Nanobody mutants against an HTH gntR-type domain-containing protein

The target was an HTH gntR-type domain-containing protein from Actinomycetes.

Target sequence: MGEIDLDGPEPLFEQVAAAITRRIAAGTYQVGRRIPAVRAIADEFGVSQSTAEAAVRLLRERGLTRATHGRGTFVIAKPEEPAADA

Starting nanobody, numbered sequentially along the chain: ELQLVESGGGLVQAGGSLTVSCAASGFALSSGRSGWSRQAPGKERELVAAILPGGYYLYADTVKGRFTISRDNAKNTLYLQMNSLKPEDTAMYYCAAILSPGGKDSGNFDTYWGQGTQVTVSG

Structure prediction before any mutation:
């Protein structure tokens, strides 16, 4: 819940996608492992199923995840954070 | 009208460097998510680099350590700095942007593609 700002200017699906990306970067969801299903994502973040679907689709289009027929959505790459300011 | 225009492609020797650019108009790159893909003859288009939600970056394994994606919000331009180029980097490079409709909270977004800029690495 603290990861989502319902009153903020950013679309909810982008906020959900950012939270999932952060978890992949932190190792909570590892390369080769599943992220939660769309319904579980919607329930956790308190957003609609269509918002959670959009978040997962965004991650897939960016190449961070891949849908597998009948087996869910898998992490296929680890994101990088920009280097800290020098 | 929404447009993405790539430029900066060309012929470069192996080991060389090149920067390709993507100028966006009709929308702010900061309001969407953007990235670079490439397609070599006879191959499928593949993601090269992307700016992800949350301020993270993604690079294809084949370009990690050699390519750097960046965005200049004041110029509304996305860049790909390519160093240590190899012949296998030869491809048409496409800029893409993902936008949500009108600031609504809907689950919809669209992907916009540029025309591409050719990068050819000899050697």
């Amino acid at each position: 819940m603290g990861e989502i700002d319902l009153d903020g200017p950013e679309p909810l699906f982008e906020q959900v996608a950012a939270a999932i990306t952060r978890r992949i970067a932190a190792g909570t969801y590892q390369v080769g492992r599943r992220i939660p299903a769309v319904r579980a994502i919607a329930d956790e973040f308190g957003v609609s199923q269509s918002t959670a679907e959009a978040a997962v689709r965004l991650l897939r289009e960016r190449g961070l995840t891949r849908a597998t027929h009948g087996r869910g959505t898998f992490v296929i790459a680890k994101p990088e954070e920009p280097a800290a300011d020098a | 009208e929404l447009q993405l225009v790539e430029s900066g492609g060309g012929l470069v020797q192996a080991g060389g460097s090149l920067t390709v650019s993507c100028a966006a108009s009709g929308f702010a790159l900061s309001s969407g998510r953007s990235g670079w893909s490439r397609q070599a003859p006879g191959k499928e288009r593949e993601l090269v680099a992307a700016i992800l939600p949350g301020g993270y970056y993604l690079y294809a394994d084949t370009v990690k350590g050699r390519f750097t994606i960046s965005r200049d919000n004041a110029k509304n331009t996305l860049y790909l700095q390519m160093n240590s180029l190899k012949p296998e980097d030869t491809a048409m490079y496409y800029c893409a942007a993902i936008l949500s409709p009108g600031g609504k909270d809907s689950g919809n977004f669209d992907t916009y593609w540029g025309q591409g800029t050719q990068v050819t690495v000899s050697g």

All structures and outcomes below came from computational prediction rather than measurement, and real binding may differ.

The first mutant, K104R in the binder's CDR3, was predicted to be harmless, doing about as well as the starting sequence. The swap preserved a long, positively charged side chain. Neither version could be placed reliably on the target, so there were no contacts to compare, and the start remained the parent sequence.

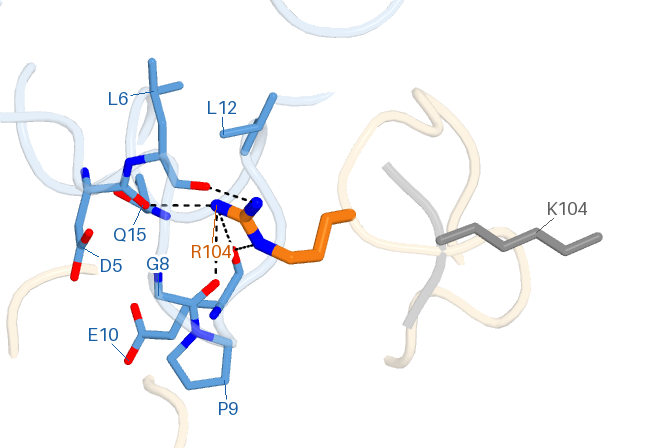
K104R, with the old side chain in gray, the new one in orange and target residues D5, L6, G8, P9, E10, L12 and Q15 in blue. Only one of the repeated predictions is pictured each time, with dashes for its possible hydrogen bonds; the discussion ignores those that don't recur across predictions.

Y57D, in CDR2, was predicted to impair binding and was dropped. It replaced an aromatic ring with a short acidic side chain, but the binder's position was still uncertain, so contacts could not explain the decline.

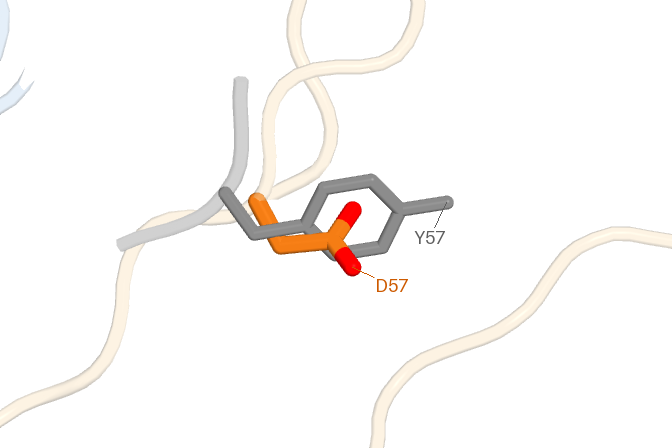
Y57D, with the old binder laid onto the new pose and no target residue close enough to draw.

Y56E+S100F came out behind in the prediction. It put a negative charge in CDR2 and a bulky ring in CDR3, again without a dependable binding mode. Neither mutation could be blamed individually, and the parent sequence stayed as it was.

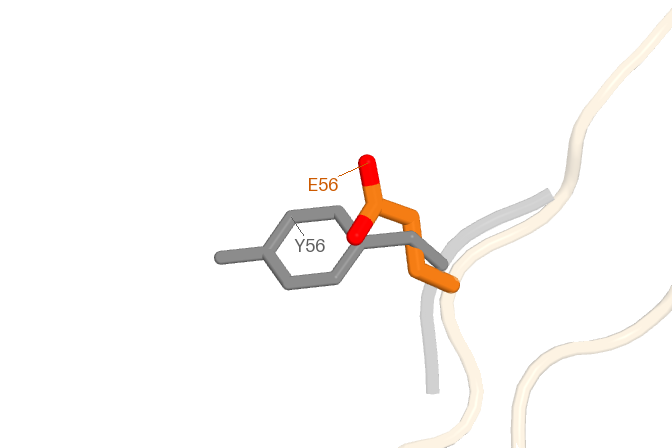
Y56E, with the old binder superimposed on the new pose and no target residue near enough to show.

G107V, in CDR3, was predicted to improve binding greatly. The nanobody now took up a well-defined position, with V107 resting against S50 and A54 in a target helix and its backbone hydrogen bonding to target R57. Valine offers a small nonpolar surface and restricts the backbone more than glycine does, and either property may have helped settle the loop. This mutant became the parent sequence.

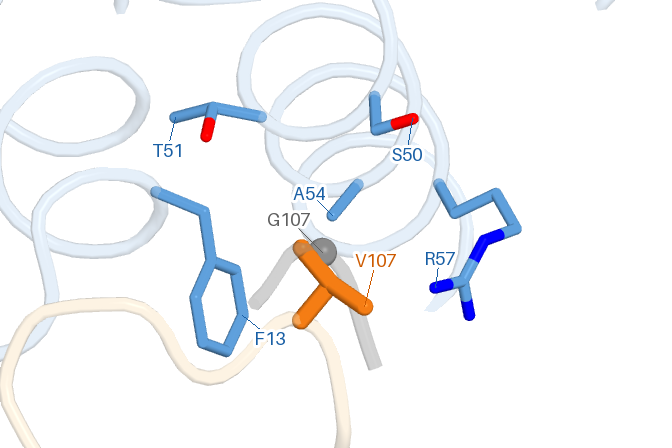
G107V with target residues F13, S50, T51, A54 and R57.

The CDR2 mutant Y56M+Y57L came out ahead in the prediction. Y56 had touched target T21, R22, A25, P79 and E81, whereas the slimmer, flexible M56 lay against A25, P79 and E80. L57, like the tyrosine before it, made a main-chain hydrogen bond with target E80 and leaned on P82. Elsewhere, binder R33 gained a hydrogen bond to the backbone of target R62. The aliphatic pair may have fitted this alanine and proline surface better, though their contributions could not be separated. Both were carried into the parent sequence.

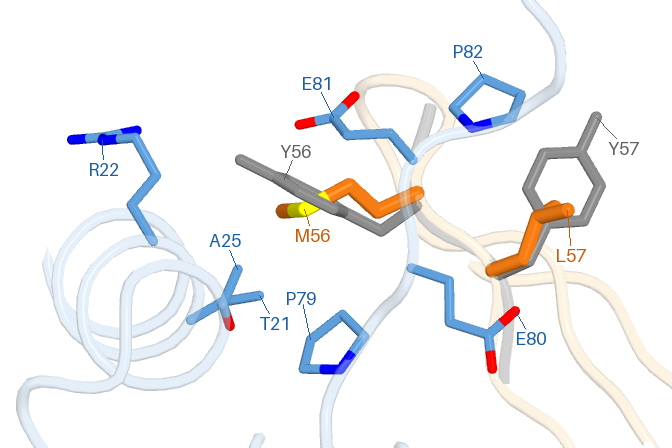
Y56M+Y57L with target residues T21, R22, A25, P79, E80, E81 and P82.

T111Y, in CDR3, was predicted to be very harmful. The threonine had hydrogen bonded to target E61, which the tyrosine only grazed, and the bond from binder R33 to target R62 also disappeared. Tyrosine probably held its hydroxyl too far out to stand in for threonine's. T111 was retained.

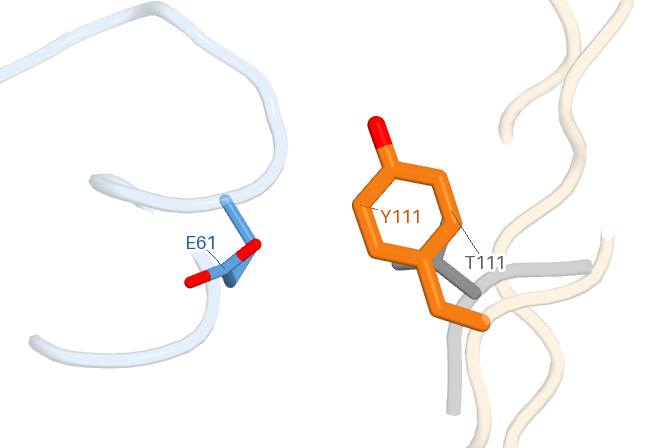
T111Y beside target residue E61.

K104R, now made in the current parent sequence, left predicted binding essentially unchanged. Lysine and arginine each hydrogen bonded to the backbone of target L6, lay against target L12 and shared a main-chain hydrogen bond with it. Either long, basic side chain seemed able to fill the role, and the lysine stayed.

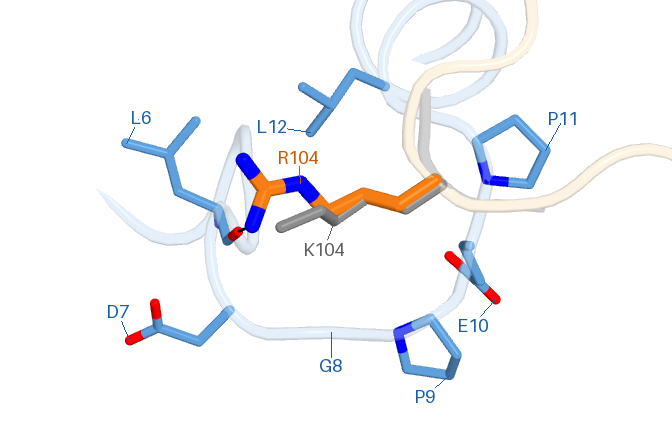
K104R with target residues L6, D7, G8, P9, E10, P11 and L12.

L52V+K104F came out far behind in the prediction. In CDR2, the shorter V52 still met target R62 and L64 but no longer reached P79. F104 kept the interactions with target L12 and touched L6, but its ring could not hydrogen bond to the L6 backbone. Binder R33 left target R62 for a salt bridge with E14, binder P53 picked up target A17 and A18, and binder L58 lost target P79. These changes suggested a shifted interface, for which either mutation could have been responsible. Neither was kept.

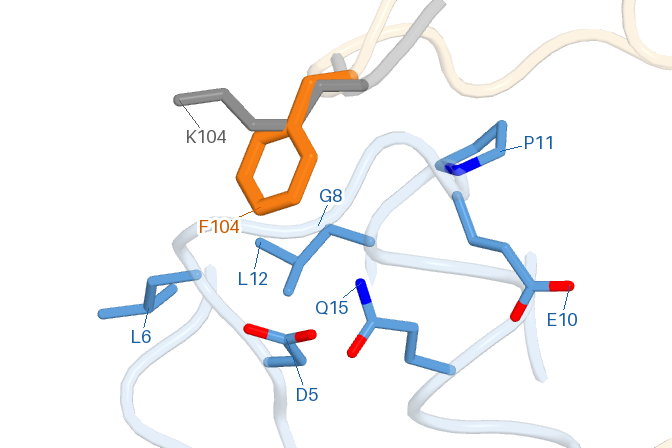
K104F with target residues D5, L6, G8, E10, P11, L12 and Q15.

L57W+Y59F was predicted to impair binding severely and was set aside. The local contacts did not explain this: W57 kept the main-chain bond with target E80 and the contact with P82, and F59 brushed E80 as lightly as Y59 had. Nearby, binder M56 exchanged target A25 for T21, binder L58 exchanged target P79 for A77, and binder R33 lost its bond to target R62. The pair may therefore have changed how CDR2 sat.

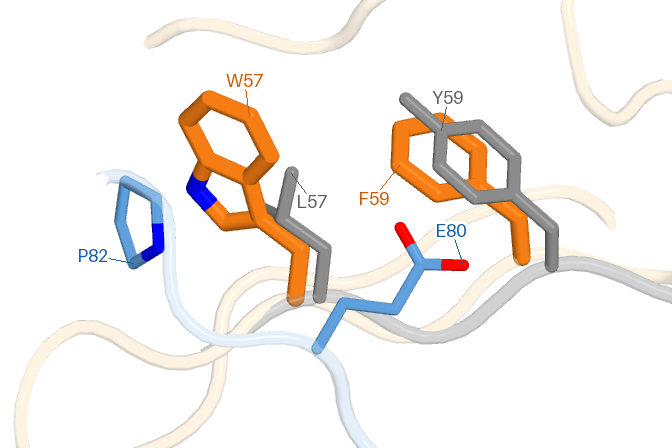
L57W+Y59F with target residues E80 and P82.

Y59R was predicted to be harmless but brought no clear gain. The arginine turned a marginal contact with target E80 into a salt bridge, while binder L52 lost touch with target L64. The new charge pair may have been worth little, or been offset by the lost packing. The parent sequence kept Y59.

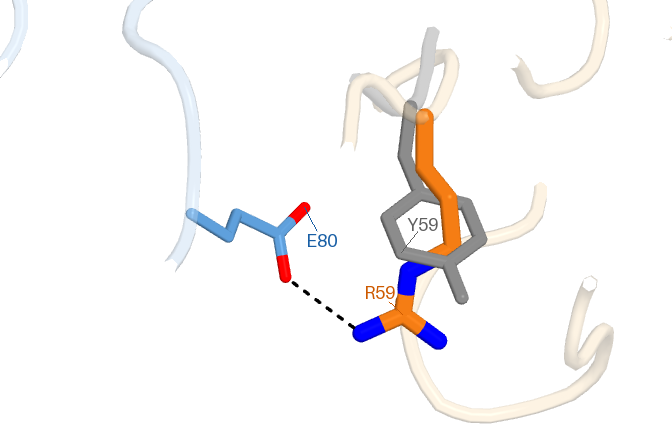
Y59R beside target residue E80.

In CDR1, R33I was predicted to be strongly harmful. Isoleucine touched target L58 and R62, but had no side-chain donor to maintain arginine's hydrogen bond to the R62 backbone. Binder M56 also lost target A25 and E80, and binder L58 lost target P79. New nonpolar contacts, including binder I98 against target L58, apparently did not compensate, and the mutation was discarded.

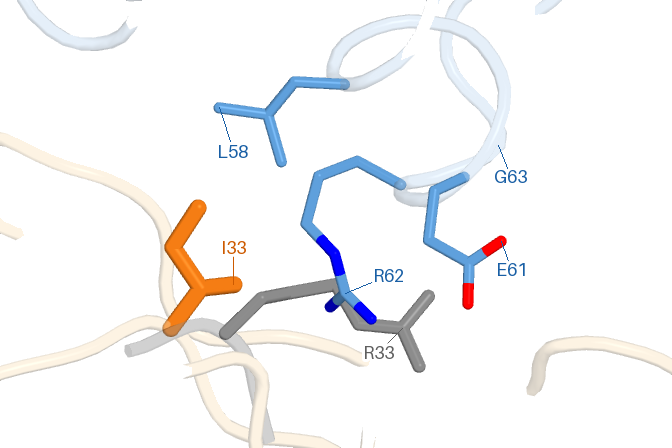
R33I with target residues L58, E61, R62 and G63.

With L57R+G103S, the design came out far behind the parent sequence in the prediction. Binder R57 preserved the main-chain bond with target E80 but gave up leucine's contact with P82. In CDR3, S103 only skimmed target P9 and P11, as the glycine had. Binder Y59 moved against target E80, while binder R33 lost its bond to target R62 and binder S100 its packing with target E14. Leaving the proline may have mattered, but so may stiffening CDR3, and neither mutation was tested alone or carried forward.

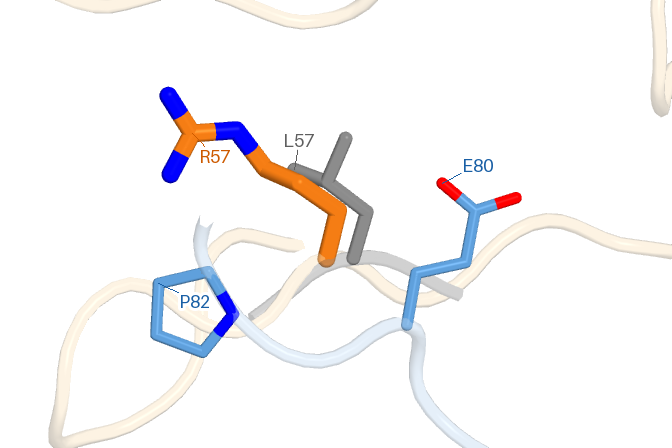
L57R with target residues E80 and P82.

T111R was predicted to impair binding. The arginine lay against target E61, formed a salt bridge with it and hydrogen bonded to its backbone, so the contacts alone did not explain why threonine's simple hydrogen bond did better. Taken with T111Y, the result suggested that this position suited a small side chain, and threonine stayed.

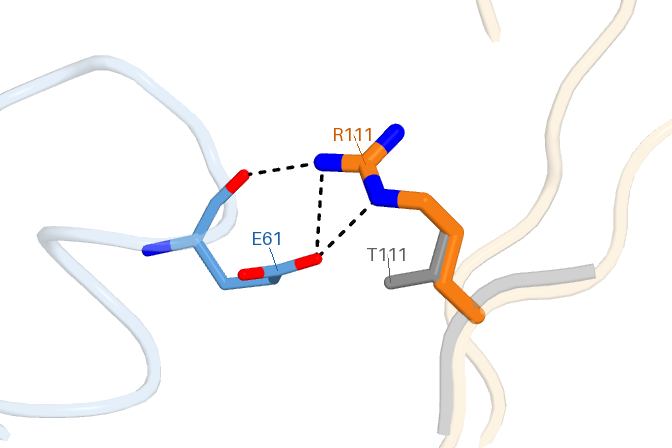
T111R beside target residue E61.

The CDR3 mutation F109L was predicted to be highly harmful and was not adopted. The phenylalanine had spanned target F13, R57, L58 and E61, and leucine reached all but E61. The binder also lost the R33 bond to target R62, the L52 contact with target L64 and the M56 contact with target A25. The broad aromatic ring probably filled this site in a way that helped seat the other loops.

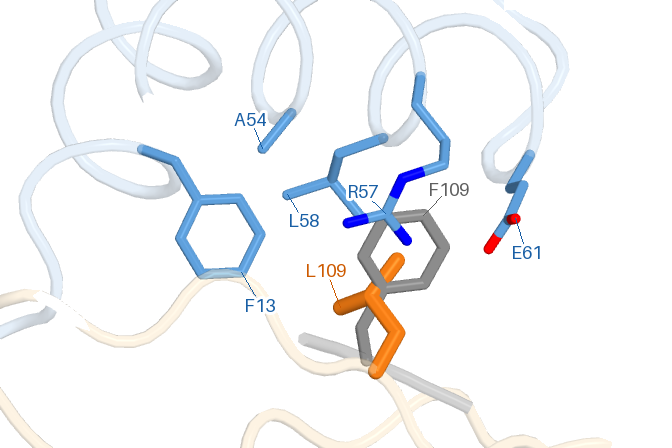
F109L with target residues F13, A54, R57, L58 and E61.

S100K, also in CDR3, came out far behind in the prediction. Serine had tucked against target F13 and E14 and hydrogen bonded to E14, whereas the lysine mutant could not be positioned with any certainty. Although its charge complemented E14, lysine may have been too long for the space. The parent sequence kept S100.

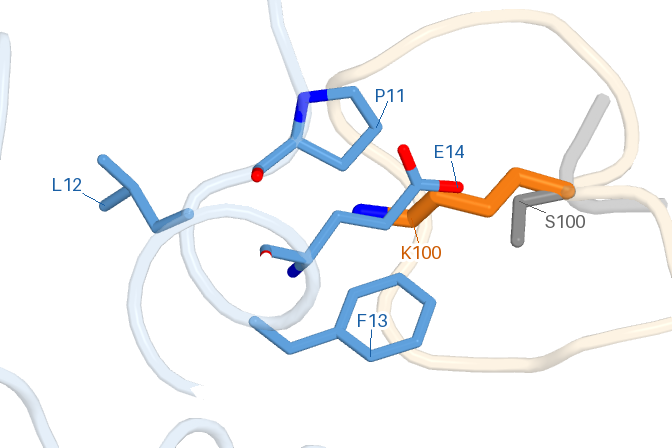
S100K, with the mutant laid onto the earlier design's pose beside target residues P11, L12, F13 and E14.

R33W was predicted to be helpful and was kept. Like arginine, tryptophan rested against target R62 and hydrogen bonded to its backbone. Binder L58 gained contact with target A77 and binder I98 with target L58, while binder L52 drew away from R62. The indole NH supplied the donor that isoleucine had lacked, and a flat, neutral ring may have suited the neighboring target arginine better than another positive charge.

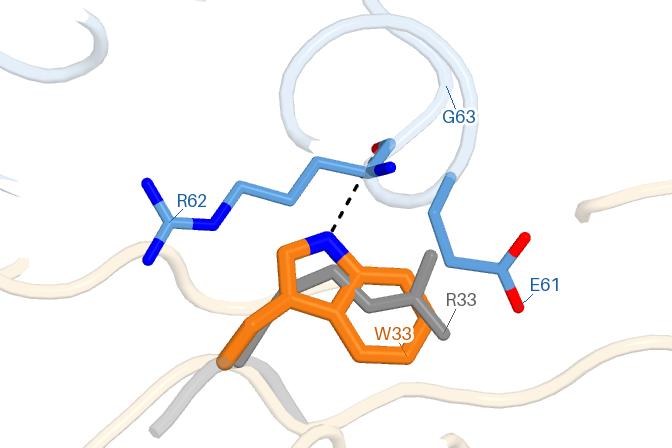
R33W with target residues E61, R62 and G63.

The best design overall was R33W+Y56M+Y57L+G107V, which had a confidently modelled interface and came out far ahead of the start in the prediction.

Final sequence: ELQLVESGGGLVQAGGSLTVSCAASGFALSSGWSGWSRQAPGKERELVAAILPGGMLLYADTVKGRFTISRDNAKNTLYLQMNSLKPEDTAMYYCAAILSPGGKDSVNFDTYWGQGTQVTVSG

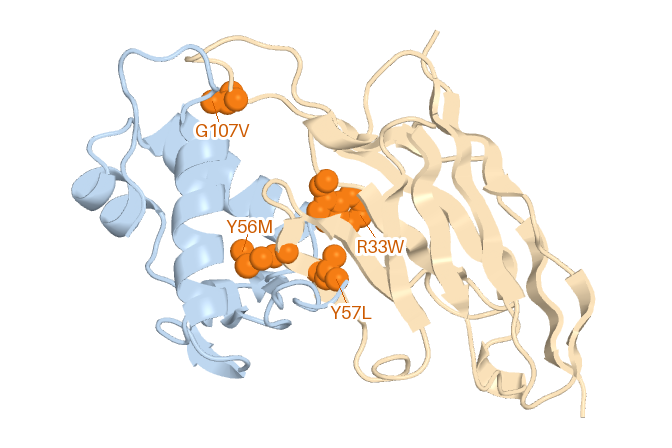
The whole final complex, with the target in pale blue, the binder in pale orange and the side chains that differ from the start as orange spheres.

Against this target, the predictions favored a CDR3 with nonpolar anchors on the helical surface: valine at 107 against target A54, and phenylalanine at 109 across target F13, R57, L58 and E61. Around these, they favored small hydroxyl residues, with S100 bonding to target E14 and T111 to target E61, and either lysine or arginine at 104 to reach the backbone of target L6.

In CDR1, position 33 did best with tryptophan, which could both cover target R62 and donate a hydrogen bond to its backbone. In CDR2, the favored design laid aliphatic L52, M56, L57 and L58 over target A25, L64 and the loop from A77 to P82, with a main-chain bond from L57 to target E80. Framework K64 of the binder added a salt bridge to the same glutamate.

The predictions argued against large side chains at binder positions 100 and 111, even those opposite in charge to the nearby glutamates, against shrinking F109, and against removing the donor at 33. More tentatively, since these came only in pairs, they disfavored shortening L52, an aromatic residue at 104, and tryptophan or arginine at 57.